Client: The site we want to cover on this target, a toxin from Gammaproteobacteria, mixes two kinds of surface. Trp74, Trp78, Phe79, Phe115 and Tyr124 offer greasy, aromatic area, while Glu80, Arg81 and Lys121 put charges right beside it. The stretch from Leu77 to Arg81 is also a strand whose backbone can pair with a partner. A binder has to satisfy all of that at once. Here are the two chains.
Target sequence: MEGDGNDQLIAASFSKFSLLNGNTGNDIIILGGYQNHFKGGNGIDSFLINNNVIDCYIDDISQEDNIVLGDIDWNKLWFERSGYDLKISHIRFPQNTGEQATFEHIGSTTFTDYFNGNQAKIVYRND
Starting binder, 73 residues: PTVTLTLRVKGMNRAEIIELAKQIAKAFLVANGFKADDHLTVRVNDDDDDDEDEIVFDFVNDDGDVRVTVIIP

A model of the two together, with the target as the first chain:
């Protein structure tokens, strides 16, 4: 799955209750799925929040890392500090209809201990 | 041109909110094809209202101005 070096780790949108680890190196981790836990490991890692995220946790965010905002509605974002954790919530667009839902579908990503010396940068895509 | 973003925040103090808004505004400009270069000048205007704050960022570079308004409901 992941080894040393600069990896790309892509969570499938249907993954559930999984732990994914980038290990060492500067990794690009594309988040997704439900109740998935992610670790970047050592190095400078990038965590991409996109429409496929339902409920994800990053267990080892560090200040050298990047939180990357992807293809989501930037006008409907929530940022919450709970203790030392940062929770970013967004509206999920329906994928298979081409229509906006008549009710909001919320996706959430929690960065554990973000405010405890692990304040990563929030950026748009590392192109 | 003027761009308006609405950010919803909870549990953060004023300094944290301002820093967050700056990062999001810059990321949004990059997403829309504007350069995030070293010629940008940021001005912050805000109100003291408790329920609805408006934080205005004026990004000024050599080619023109872009205003990003961040509304904190």
């Amino acid at each position: 799955m992941e080894g040393d070096g600069n990896d790309q780790l892509i969570a499938a949108s249907f993954s559930k209750f999984s732990l994914l680890n980038g290990n060492t190196g500067n990794d690009i981790i594309i988040l997704g799925g439900y109740q998935n836990h992610f670790k970047g490991g050592n190095g400078i890692d990038s965590f991409l929040i996109n429409n496929n995220v339902i409920d994800c946790y990053i267990d080892d965010i560090s200040q050298e890392d990047n939180i990357v905002l992807g293809d989501i509605d930037w006008n409907k974002l929530w940022f919450e500090r709970s203790g030392y954790d940062l929770k970013i919530s967004h509206i999920r667009f329906p994928q298979n209809t081409g229509e906006q839902a008549t009710f909001e579908h919320i996706g959430s990503t929690t960065f554990t201990d973000y405010f405890n010396g692990n304040q990563a940068k929030i950026v748009y895509r590392n192109d | 041109p003027t761009v308006t973003l609405t950010l919803r925040v909870k549990g953060m103090n004023r300094a944290e909110i301002i820093e967050l808004a700056k990062q999001i505004a810059k990321a949004f400009l990059v997403a829309n094809g504007f350069k995030a270069d070293d010629h940008l000048t940021v001005r912050v205007n805000d109100d003291d209202d408790d329920d609805e704050d408006e934080i205005v960022f004026d990004f000024v570079n050599d080619d023109g101005d872009v205003r990003v308004t961040v509304i904190i409901p």

Consultant: The starting binder answers with its first strand, which pairs with the target's Leu77, Phe79 and Arg81, and its first helix, which lies over the aromatic residues. Bear in mind that the structures and the verdicts on binding are all computed; nothing here is a laboratory measurement. I call the best design so far the reference, and at first that is the starting binder.

Client: Take a mutant with V9P in the first strand and F28L and A31E in the first helix. What is being replaced?

Consultant: Val9 makes only slight contact with the target's Phe79. Phe28 packs against Trp74, and Ala31 rests on Tyr124. With all three changes, the mutant is far less likely to bind, by the model, so the reference stays. No trustworthy placement on the target emerges, which leaves no new contacts to read. Proline is a poor fit inside a strand, and that may be part of the trouble, but the three changes can't be separated.

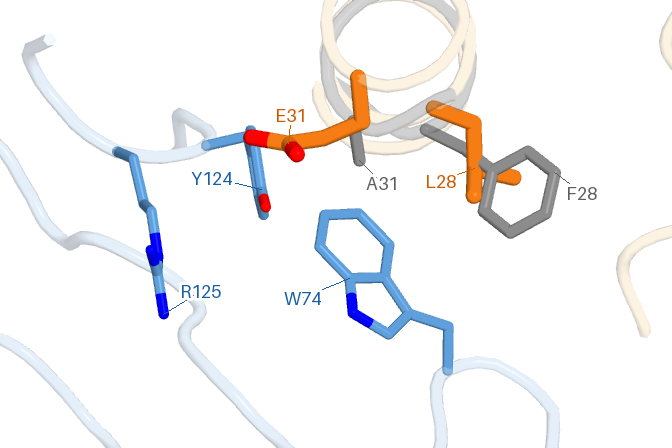
A31E and F28L near the target's Trp74, Tyr124 and Arg125, with the old side chains gray, the new ones orange and the target's residues blue, the variant being laid onto the earlier design's pose. Only one of the repeated predictions is pictured each time, with dashes for its possible hydrogen bonds; the text counts only contacts that most of the models share.

Client: Now T6E and L7F on the strand, with A27L on the helix.

Consultant: Thr6 uses its backbone to hydrogen-bond with Asn75 of the target. Leu7 grazes Leu77 and Phe79. Ala27 is small and sits among Trp74, Val123 and Tyr124. This mutant, too, badly underperforms the reference in silico, and the reference is unchanged. Again the model can't settle on a pose. Leucine may be too large for the space alanine fills, though the strand changes could be equally to blame.

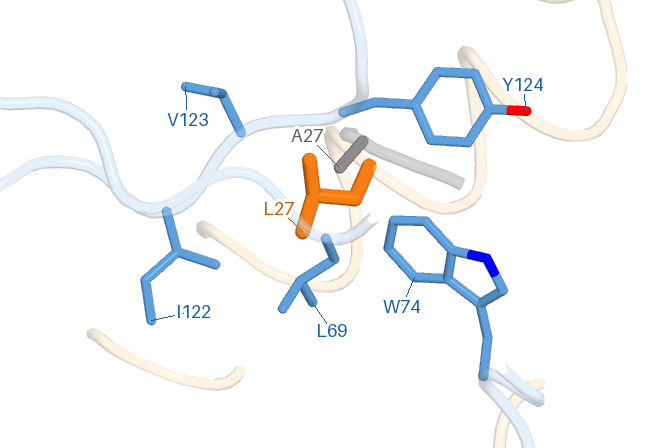
A27L beside the target's Leu69, Trp74, Ile122, Val123 and Tyr124.

Client: What about K10R on the strand with Q23S on the helix?

Consultant: Lys10 pairs backbone to backbone with Phe79 and Arg81, and its side chain lies along Glu80. Gln23 reaches the backbone of Ile122 with a side-chain hydrogen bond. The model rates this mutant about level with the reference, which is kept. Arg10 repeats every contact of the lysine, probably because it brings the same positive charge to Glu80. Ser23 only grazes Ile122, so the glutamine's hydrogen bond is gone, while Leu7 now packs on Phe79 and Glu16 on Arg81.

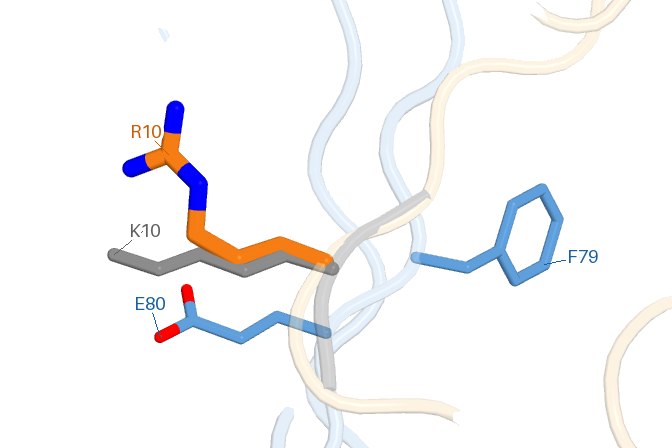
K10R beside the target's Phe79 and Glu80.

Client: Next, L5I on the strand, with E16D and Q23H on the helix.

Consultant: Leu5 lightly touches Asn75. Glu16 forms a salt bridge with Arg81 and packs on Phe115, and Gln23 has the hydrogen bond to Ile122 that we just discussed. The predicted chance of binding falls a long way, and the reference holds. Yet Asp16 keeps both the salt bridge and Phe115. His23 packs on Lys121 and Ile122, Ile5 has no steady contact, and Thr6 loses its backbone bond to Asn75. Those losses look too small to account for so large a drop.

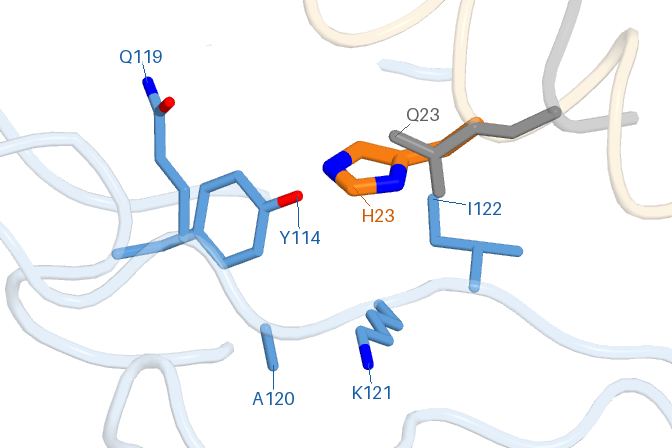
Q23H beside the target's Tyr114, Gln119, Ala120, Lys121 and Ile122.

Client: Consider R8A and K10I on the strand together with E16R on the helix.

Consultant: Arg8 pairs its backbone with Leu77 and Phe79 and lays its side chain on Trp78. Lys10 faces Glu80, and Glu16 is bridged to Arg81. By the model, this mutant is much less likely to bind than the reference, which stays in place. No dependable pose comes back. One likely contributor is charge: E16R sets a positive side chain where the target already has Arg81. Its share can't be told from that of the other two.

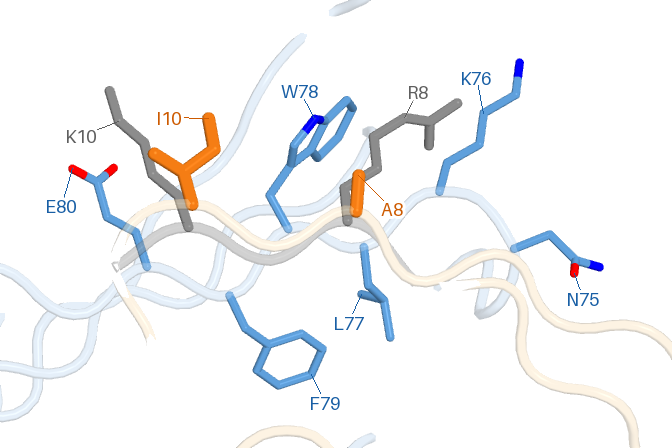
R8A and K10I beside the target's Asn75, Lys76, Leu77, Trp78, Phe79 and Glu80, the variant being laid onto the earlier design's pose.

Client: Now R8Y with A31K.

Consultant: The old Arg8 covers Trp78, and the old Ala31 touches only Tyr124. This mutant outperforms the reference in silico, so it becomes the new reference, carrying Tyr8 and Lys31. Tyr8 keeps the backbone pairing and packs on both Leu77 and Trp78. Lys31 now touches Trp74 as well as Tyr124, presumably because it is longer than alanine. Leu5 also gains Trp74, and Met12 gains Glu80. The pair was changed together, so neither can claim the improvement.

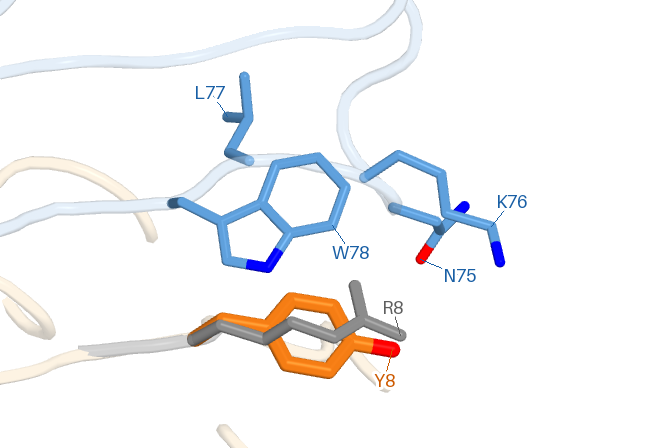
R8Y beside the target's Asn75, Lys76, Leu77 and Trp78.

Client: On that background, L5Q and E16H?

Consultant: Leu5 now packs on Trp74, and Glu16 still holds its salt bridge to Arg81 while packing on Phe115. The mutant is less likely to bind, by the model, and the reference remains. Gln5 stays on Trp74 and its side chain adds a hydrogen bond to that residue's backbone. His16 keeps Phe115 but offers Arg81 only a hydrogen bond, likely a poorer match than glutamate's full negative charge. Tyr8 also loses Leu77, and Ile24 loses Trp74 and Ile122.

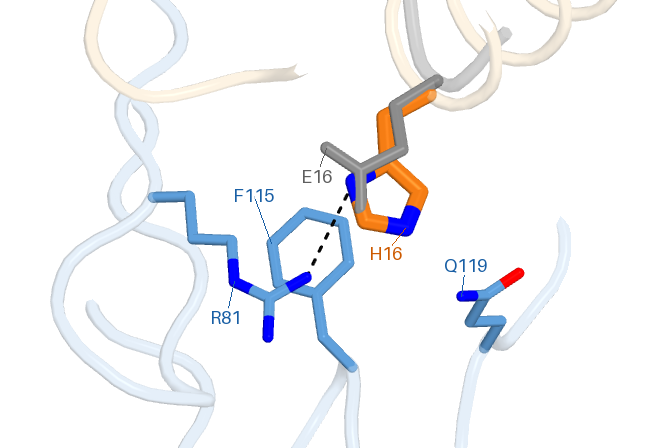
E16H beside the target's Arg81, Phe115 and Gln119.

Client: Suppose we make Y8F and K31H.

Consultant: Tyr8 covers Leu77 and Trp78, and Lys31 spans Trp74 and Tyr124. The prediction is worse than for the reference, which doesn't move. Phe8 reproduces every listed contact of the tyrosine, including the backbone pairing. His31 holds on to Tyr124 but loses Trp74, perhaps because it is shorter than lysine. Met12 drops Glu80 and Ile24 drops Trp74. The contacts point more toward position 31, but they don't prove it.

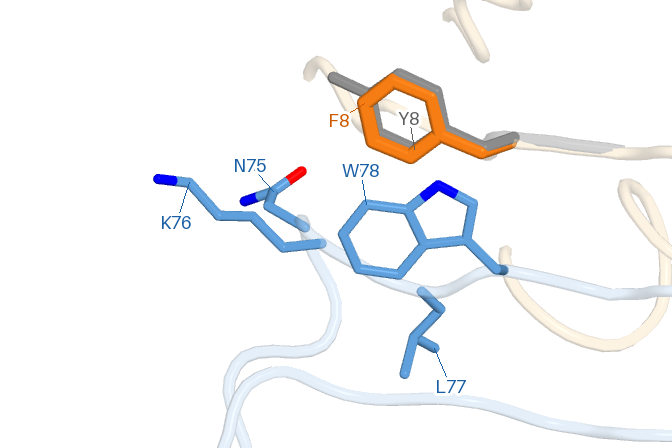
Y8F beside the target's Asn75, Lys76, Leu77 and Trp78.

Client: And Y8L with F28I, so an aliphatic chain at both places?

Consultant: Tyr8 is as before, and Phe28 packs on Trp74 from the helix. This mutant also underperforms in silico, and the reference is retained. Leu8 keeps the backbone pairing and Trp78 but gives up Leu77. Ile28 still packs on Trp74, and Ile24 loses Ile122. Taking away the aromatic ring next to Trp74 may weaken that packing, though Y8L was made at the same time.

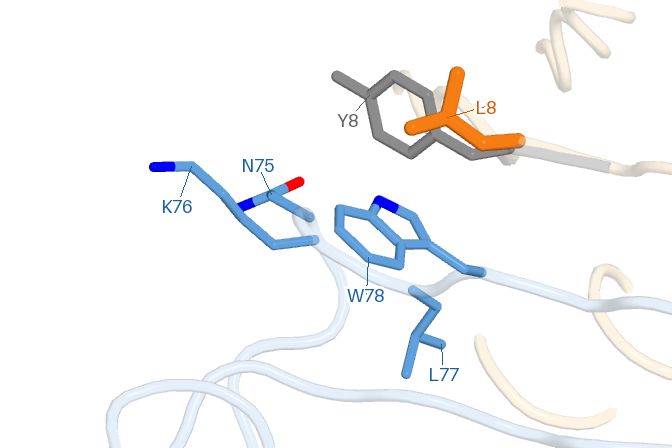
Y8L beside the target's Asn75, Lys76, Leu77 and Trp78.

Client: How about two tryptophans, G11W in the loop after the strand and K31W on the helix?

Consultant: Gly11 is only in slight contact with Arg81; Lys31 bridges Trp74 and Tyr124. By the model, binding becomes far less likely, and the reference is kept. Locally the contacts look richer: Trp11 packs on Glu80 and Arg81, and Trp31 touches both aromatics and hydrogen-bonds to Tyr124. Elsewhere, Leu5 loses Trp74, Tyr8 loses Leu77 and Met12 loses Glu80. Perhaps such bulky side chains push their neighbors out of place.

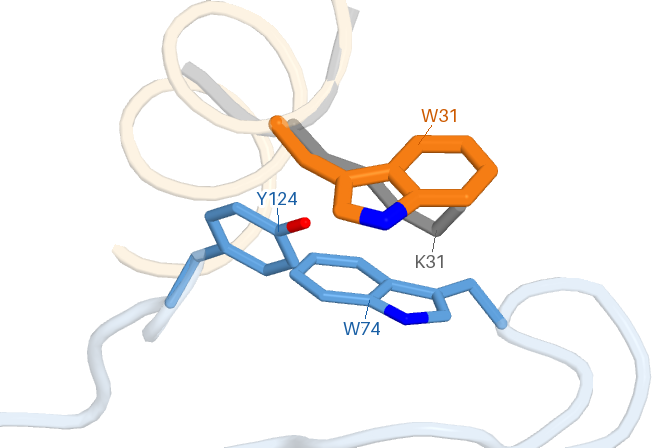
K31W beside the target's Trp74 and Tyr124.

Client: Then Y8R, back to the original arginine, along with M12L in the loop.

Consultant: Tyr8 sits on Leu77 and Trp78, while Met12 packs on Phe79, Glu80 and Phe115. The model sees next to no difference from the reference, so Tyr8 and Met12 stay. Arg8 gives up Leu77 but keeps Trp78 and the backbone pairing, and its side chain hydrogen-bonds to the backbone of Asn75. Leu12 holds all three of methionine's contacts and adds Arg81. Leu5 loses Trp74. At position 8, the new polar contact may make up for the lost greasy one.

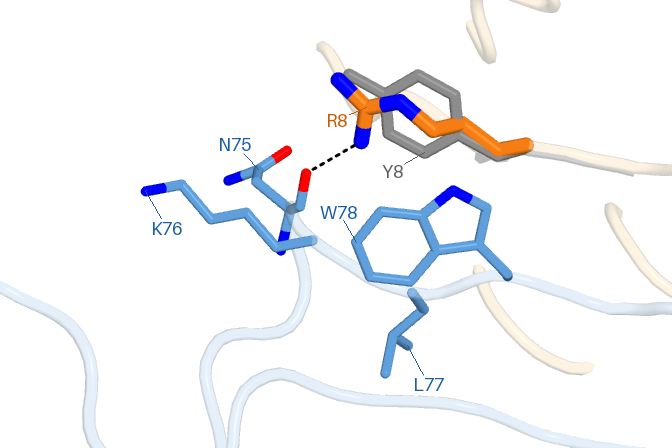
Y8R beside the target's Asn75, Lys76, Leu77 and Trp78.

Client: Now three greasy swaps: L7I on the strand, M12L in the loop and L20I on the helix.

Consultant: Leu7 merely skims Leu77 and Phe79. Met12 has the three contacts just described, and Leu20 packs on Phe79. The mutant is more likely to bind, by the model, and it becomes the reference, adding Ile7, Leu12 and Ile20 to Tyr8 and Lys31. Ile7 now packs properly on Phe79, and Ile20 stays on it. Leu12 shifts to Glu80 and Arg81, and Tyr8 lets go of Leu77. Greasy side chains at 7 and 20 suit an aromatic neighbor, but the contacts don't show which change matters most.

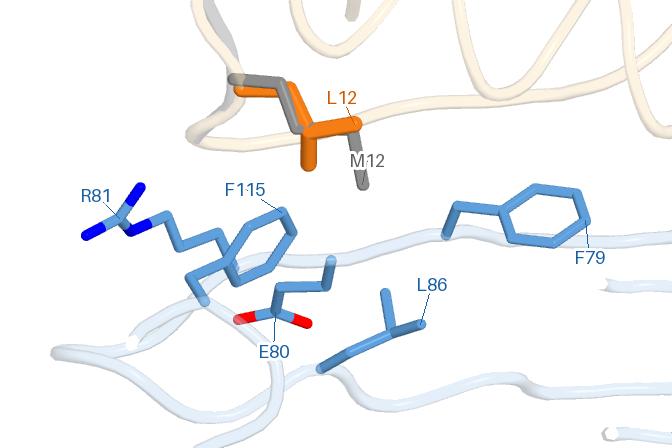
M12L beside the target's Phe79, Glu80, Arg81, Leu86 and Phe115.

Client: What of I24V on the helix, with V60T on the third strand?

Consultant: Ile24 packs on Trp74 and Phe79. Val60 has no steady contact with the target. The mutant comes out less likely to bind, by the model, and the reference stands. Val24 keeps both of isoleucine's contacts, and Thr60 remains clear of the target, so the interface doesn't explain the decline.

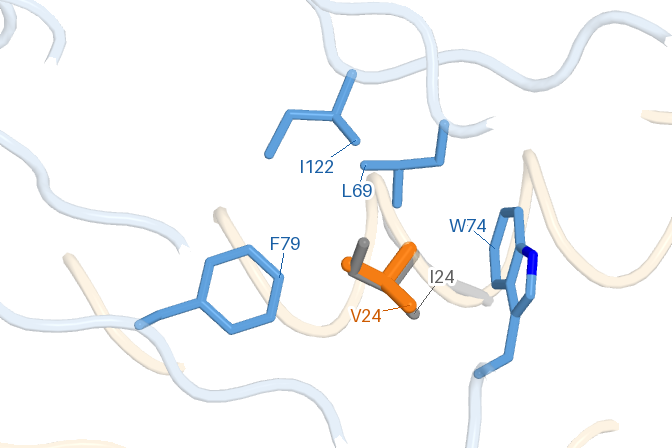
I24V beside the target's Leu69, Trp74, Phe79 and Ile122.

Client: K10Q and K31F next. Both remove a lysine.

Consultant: Lys10 pairs with the target strand and lies along Glu80, and Lys31 packs on Trp74 and Tyr124. In silico the mutant underperforms the reference, which is unchanged. Curiously, Gln10 and Phe31 keep every listed contact. What goes is the positive charge, and at position 10 that charge probably suits Glu80. The effect of K31F can't be separated from it.

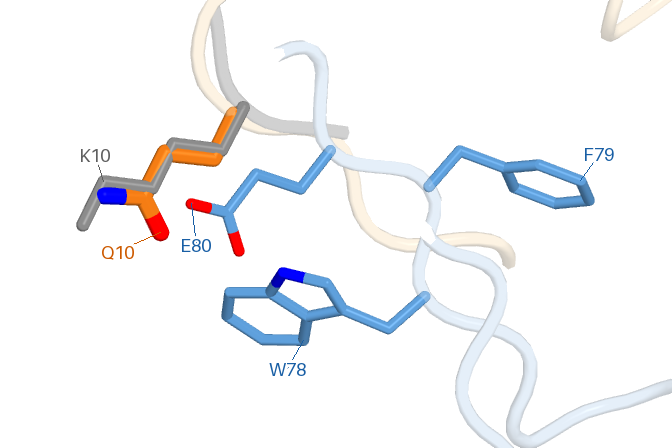
K10Q beside the target's Trp78, Phe79 and Glu80.

Client: Try Y8R again, this time with I20L.

Consultant: Tyr8 now packs on Trp78 alone, besides its backbone pairing, and Ile20 packs on Phe79. The forecast is about even with the reference, which therefore keeps Tyr8 and Ile20. Arg8 again lies on Trp78 and hydrogen-bonds through its side chain to the backbone of Asn75. Leu20 stays on Phe79, as expected of a greasy side chain of the same size.

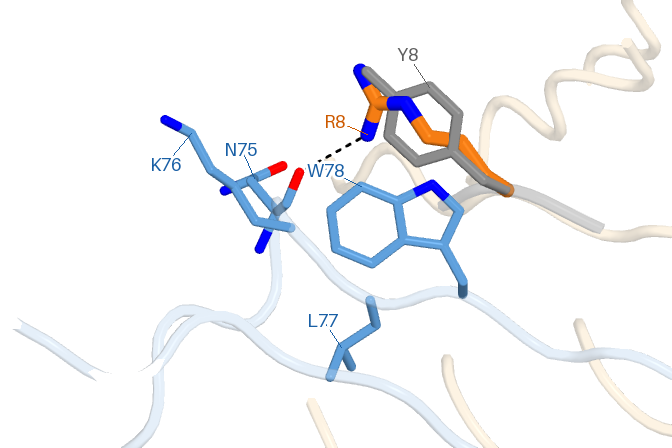
Y8R beside the target's Asn75, Lys76, Leu77 and Trp78.

Client: And L5A, I7V and L12M together?

Consultant: Leu5 makes light contact with Trp74 and Asn75, Ile7 packs on Phe79, and Leu12 packs on Glu80 and Arg81. The predicted chance of binding drops steeply, and the reference is kept. The contacts barely change: Ala5 touches the same two residues, Val7 remains on Phe79, and Met12 trades Arg81 for Phe79. Smaller side chains at 5 and 7 may fill the site less well, but the contact picture doesn't account for such a large fall.

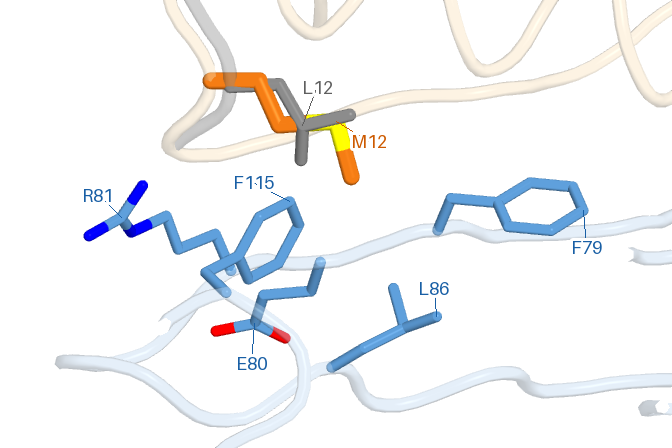
L12M beside the target's Phe79, Glu80, Arg81, Leu86 and Phe115.

Client: Keep I7V, but pair it with L12Q.

Consultant: The residues replaced are the same Ile7 on Phe79 and Leu12 on Glu80 and Arg81. This mutant is far less likely to bind than the reference, by the model, and is set aside. Val7 loses Phe79 and only skims Trp74 and Leu77. Gln12 packs on Arg81 and hydrogen-bonds to it but leaves Glu80. Tyr8 picks up Ile91 and Phe103, Val9 picks up Phe79, and Ile24 loses Trp74. Valine's smaller size may cost it the grip on Phe79, though L12Q could matter just as much.

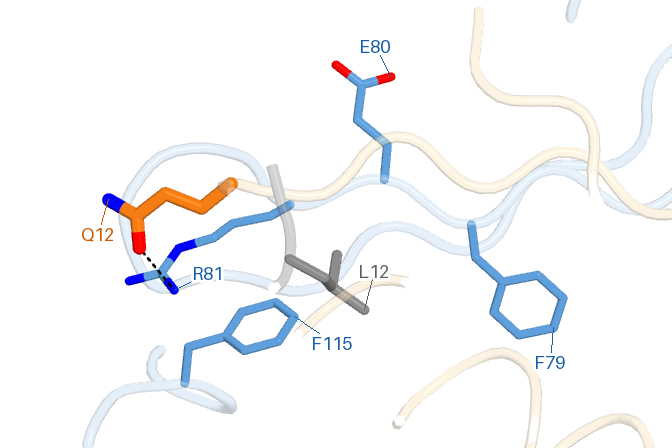
L12Q beside the target's Phe79, Glu80, Arg81 and Phe115.

Client: Now Q23E and I24V on the helix, plus R43D on the second strand.

Consultant: In this reference Gln23 only brushes Lys121 and Ile122, Ile24 packs on Trp74 and Phe79, and Arg43 has no steady contact. The model puts the mutant roughly on a par with the reference, which is retained. Glu23 packs on Ile122 and its side chain hydrogen-bonds to that residue's backbone. Val24 keeps its two partners and adds Ile122. Asp43 stays out of the interface. Valine is only slightly smaller than isoleucine, which may be why it is tolerated here.

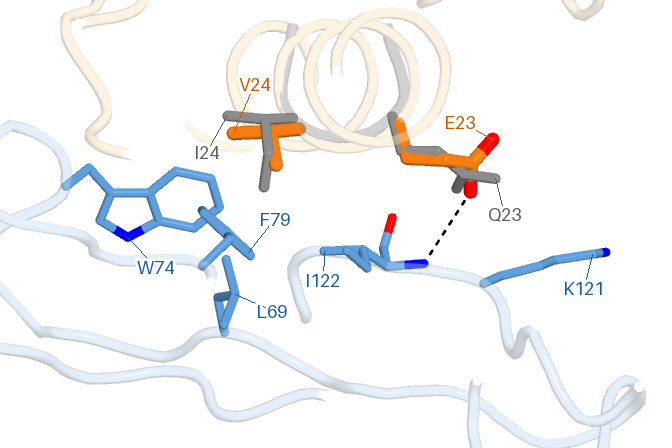
I24V and Q23E beside the target's Leu69, Trp74, Phe79, Lys121 and Ile122.

Client: L5I, E16P and K31V?

Consultant: Leu5 touches Trp74 and Asn75 lightly, Glu16 carries the salt bridge to Arg81 and packs on Phe115, and Lys31 lies on Trp74 and Tyr124. The model expects far weaker binding than for the reference, which stays. It offers no believable pose either. E16P removes the negative charge facing Arg81, a likely contributor, but the three changes arrived together.

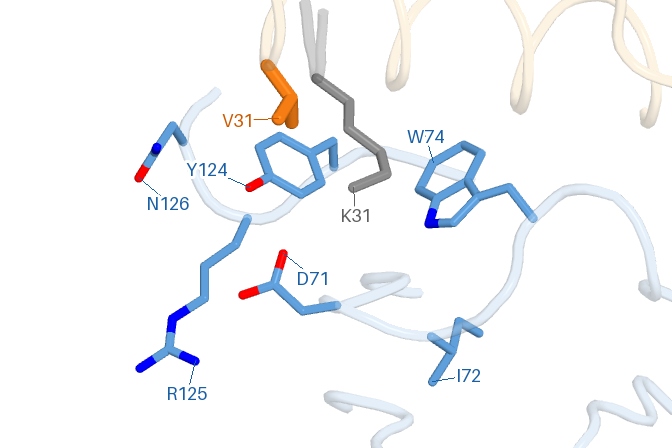
K31V beside the target's Asp71, Ile72, Trp74, Tyr124, Arg125 and Asn126, the variant being laid onto the earlier design's pose.

Client: So which design comes out on top?

Consultant: The reference with Ile7, Tyr8, Leu12, Ile20 and Lys31. By the model it is far more likely to bind than the starting binder, and its predicted interface is a confident one.
Final binder: PTVTLTIYVKGLNRAEIIEIAKQIAKAFLVKNGFKADDHLTVRVNDDDDDDEDEIVFDFVNDDGDVRVTVIIP

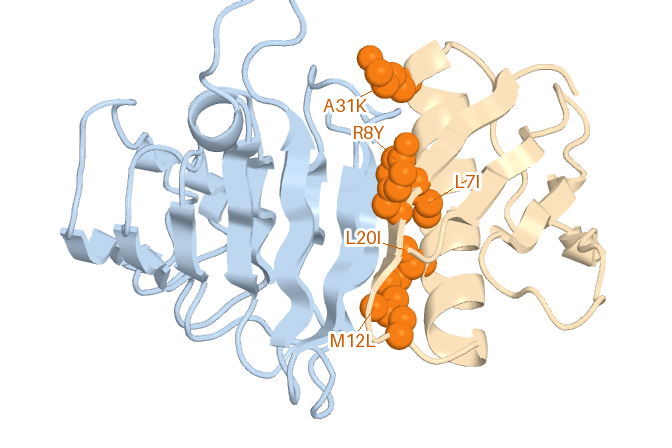
The whole final complex, with the target pale blue, the binder pale orange, and the side chains that differ from the start shown as orange spheres.

Client: What does this target want from a binder, then?

Consultant: The predictions favor a first strand that pairs with Leu77, Phe79 and Arg81 through the backbone of positions 8 and 10. At 8, tyrosine and arginine score about alike over Trp78; alanine, leucine and phenylalanine appear only in mutants that fall. At 10, a positive charge beside Glu80 looks valuable: arginine matches lysine, while glutamine and isoleucine sit in weaker mutants.

Around Phe79, the model likes greasy side chains at 7, 20 and 24. Isoleucine is the best seen at 7, and both mutants with valine there drop sharply, always with a change at 12 as well. Leucine and isoleucine look interchangeable at 20. Valine at 24 gives mixed results. Position 12 suits leucine, with methionine close in one comparison, and glutamine is a doubtful choice.

On the helix, keep glutamate at 16 for Arg81. Every replacement sits in a mutant that falls, even aspartate, which preserves the salt bridge. Position 23 is more forgiving, since serine and glutamate both pass. Near Trp74 and Tyr124, the predictions favor a small alanine at 27, an aromatic phenylalanine at 28 and a lysine at 31. Phenylalanine and tryptophan at 31 touch the same two aromatics, yet their mutants fall, so contact alone isn't enough.

As for what to avoid, the model speaks against proline in the strand or helix, a positive charge facing Arg81, and tryptophan at 11 and 31 together. Most of these changes came in groups, so treat each lesson as a lead to test one change at a time.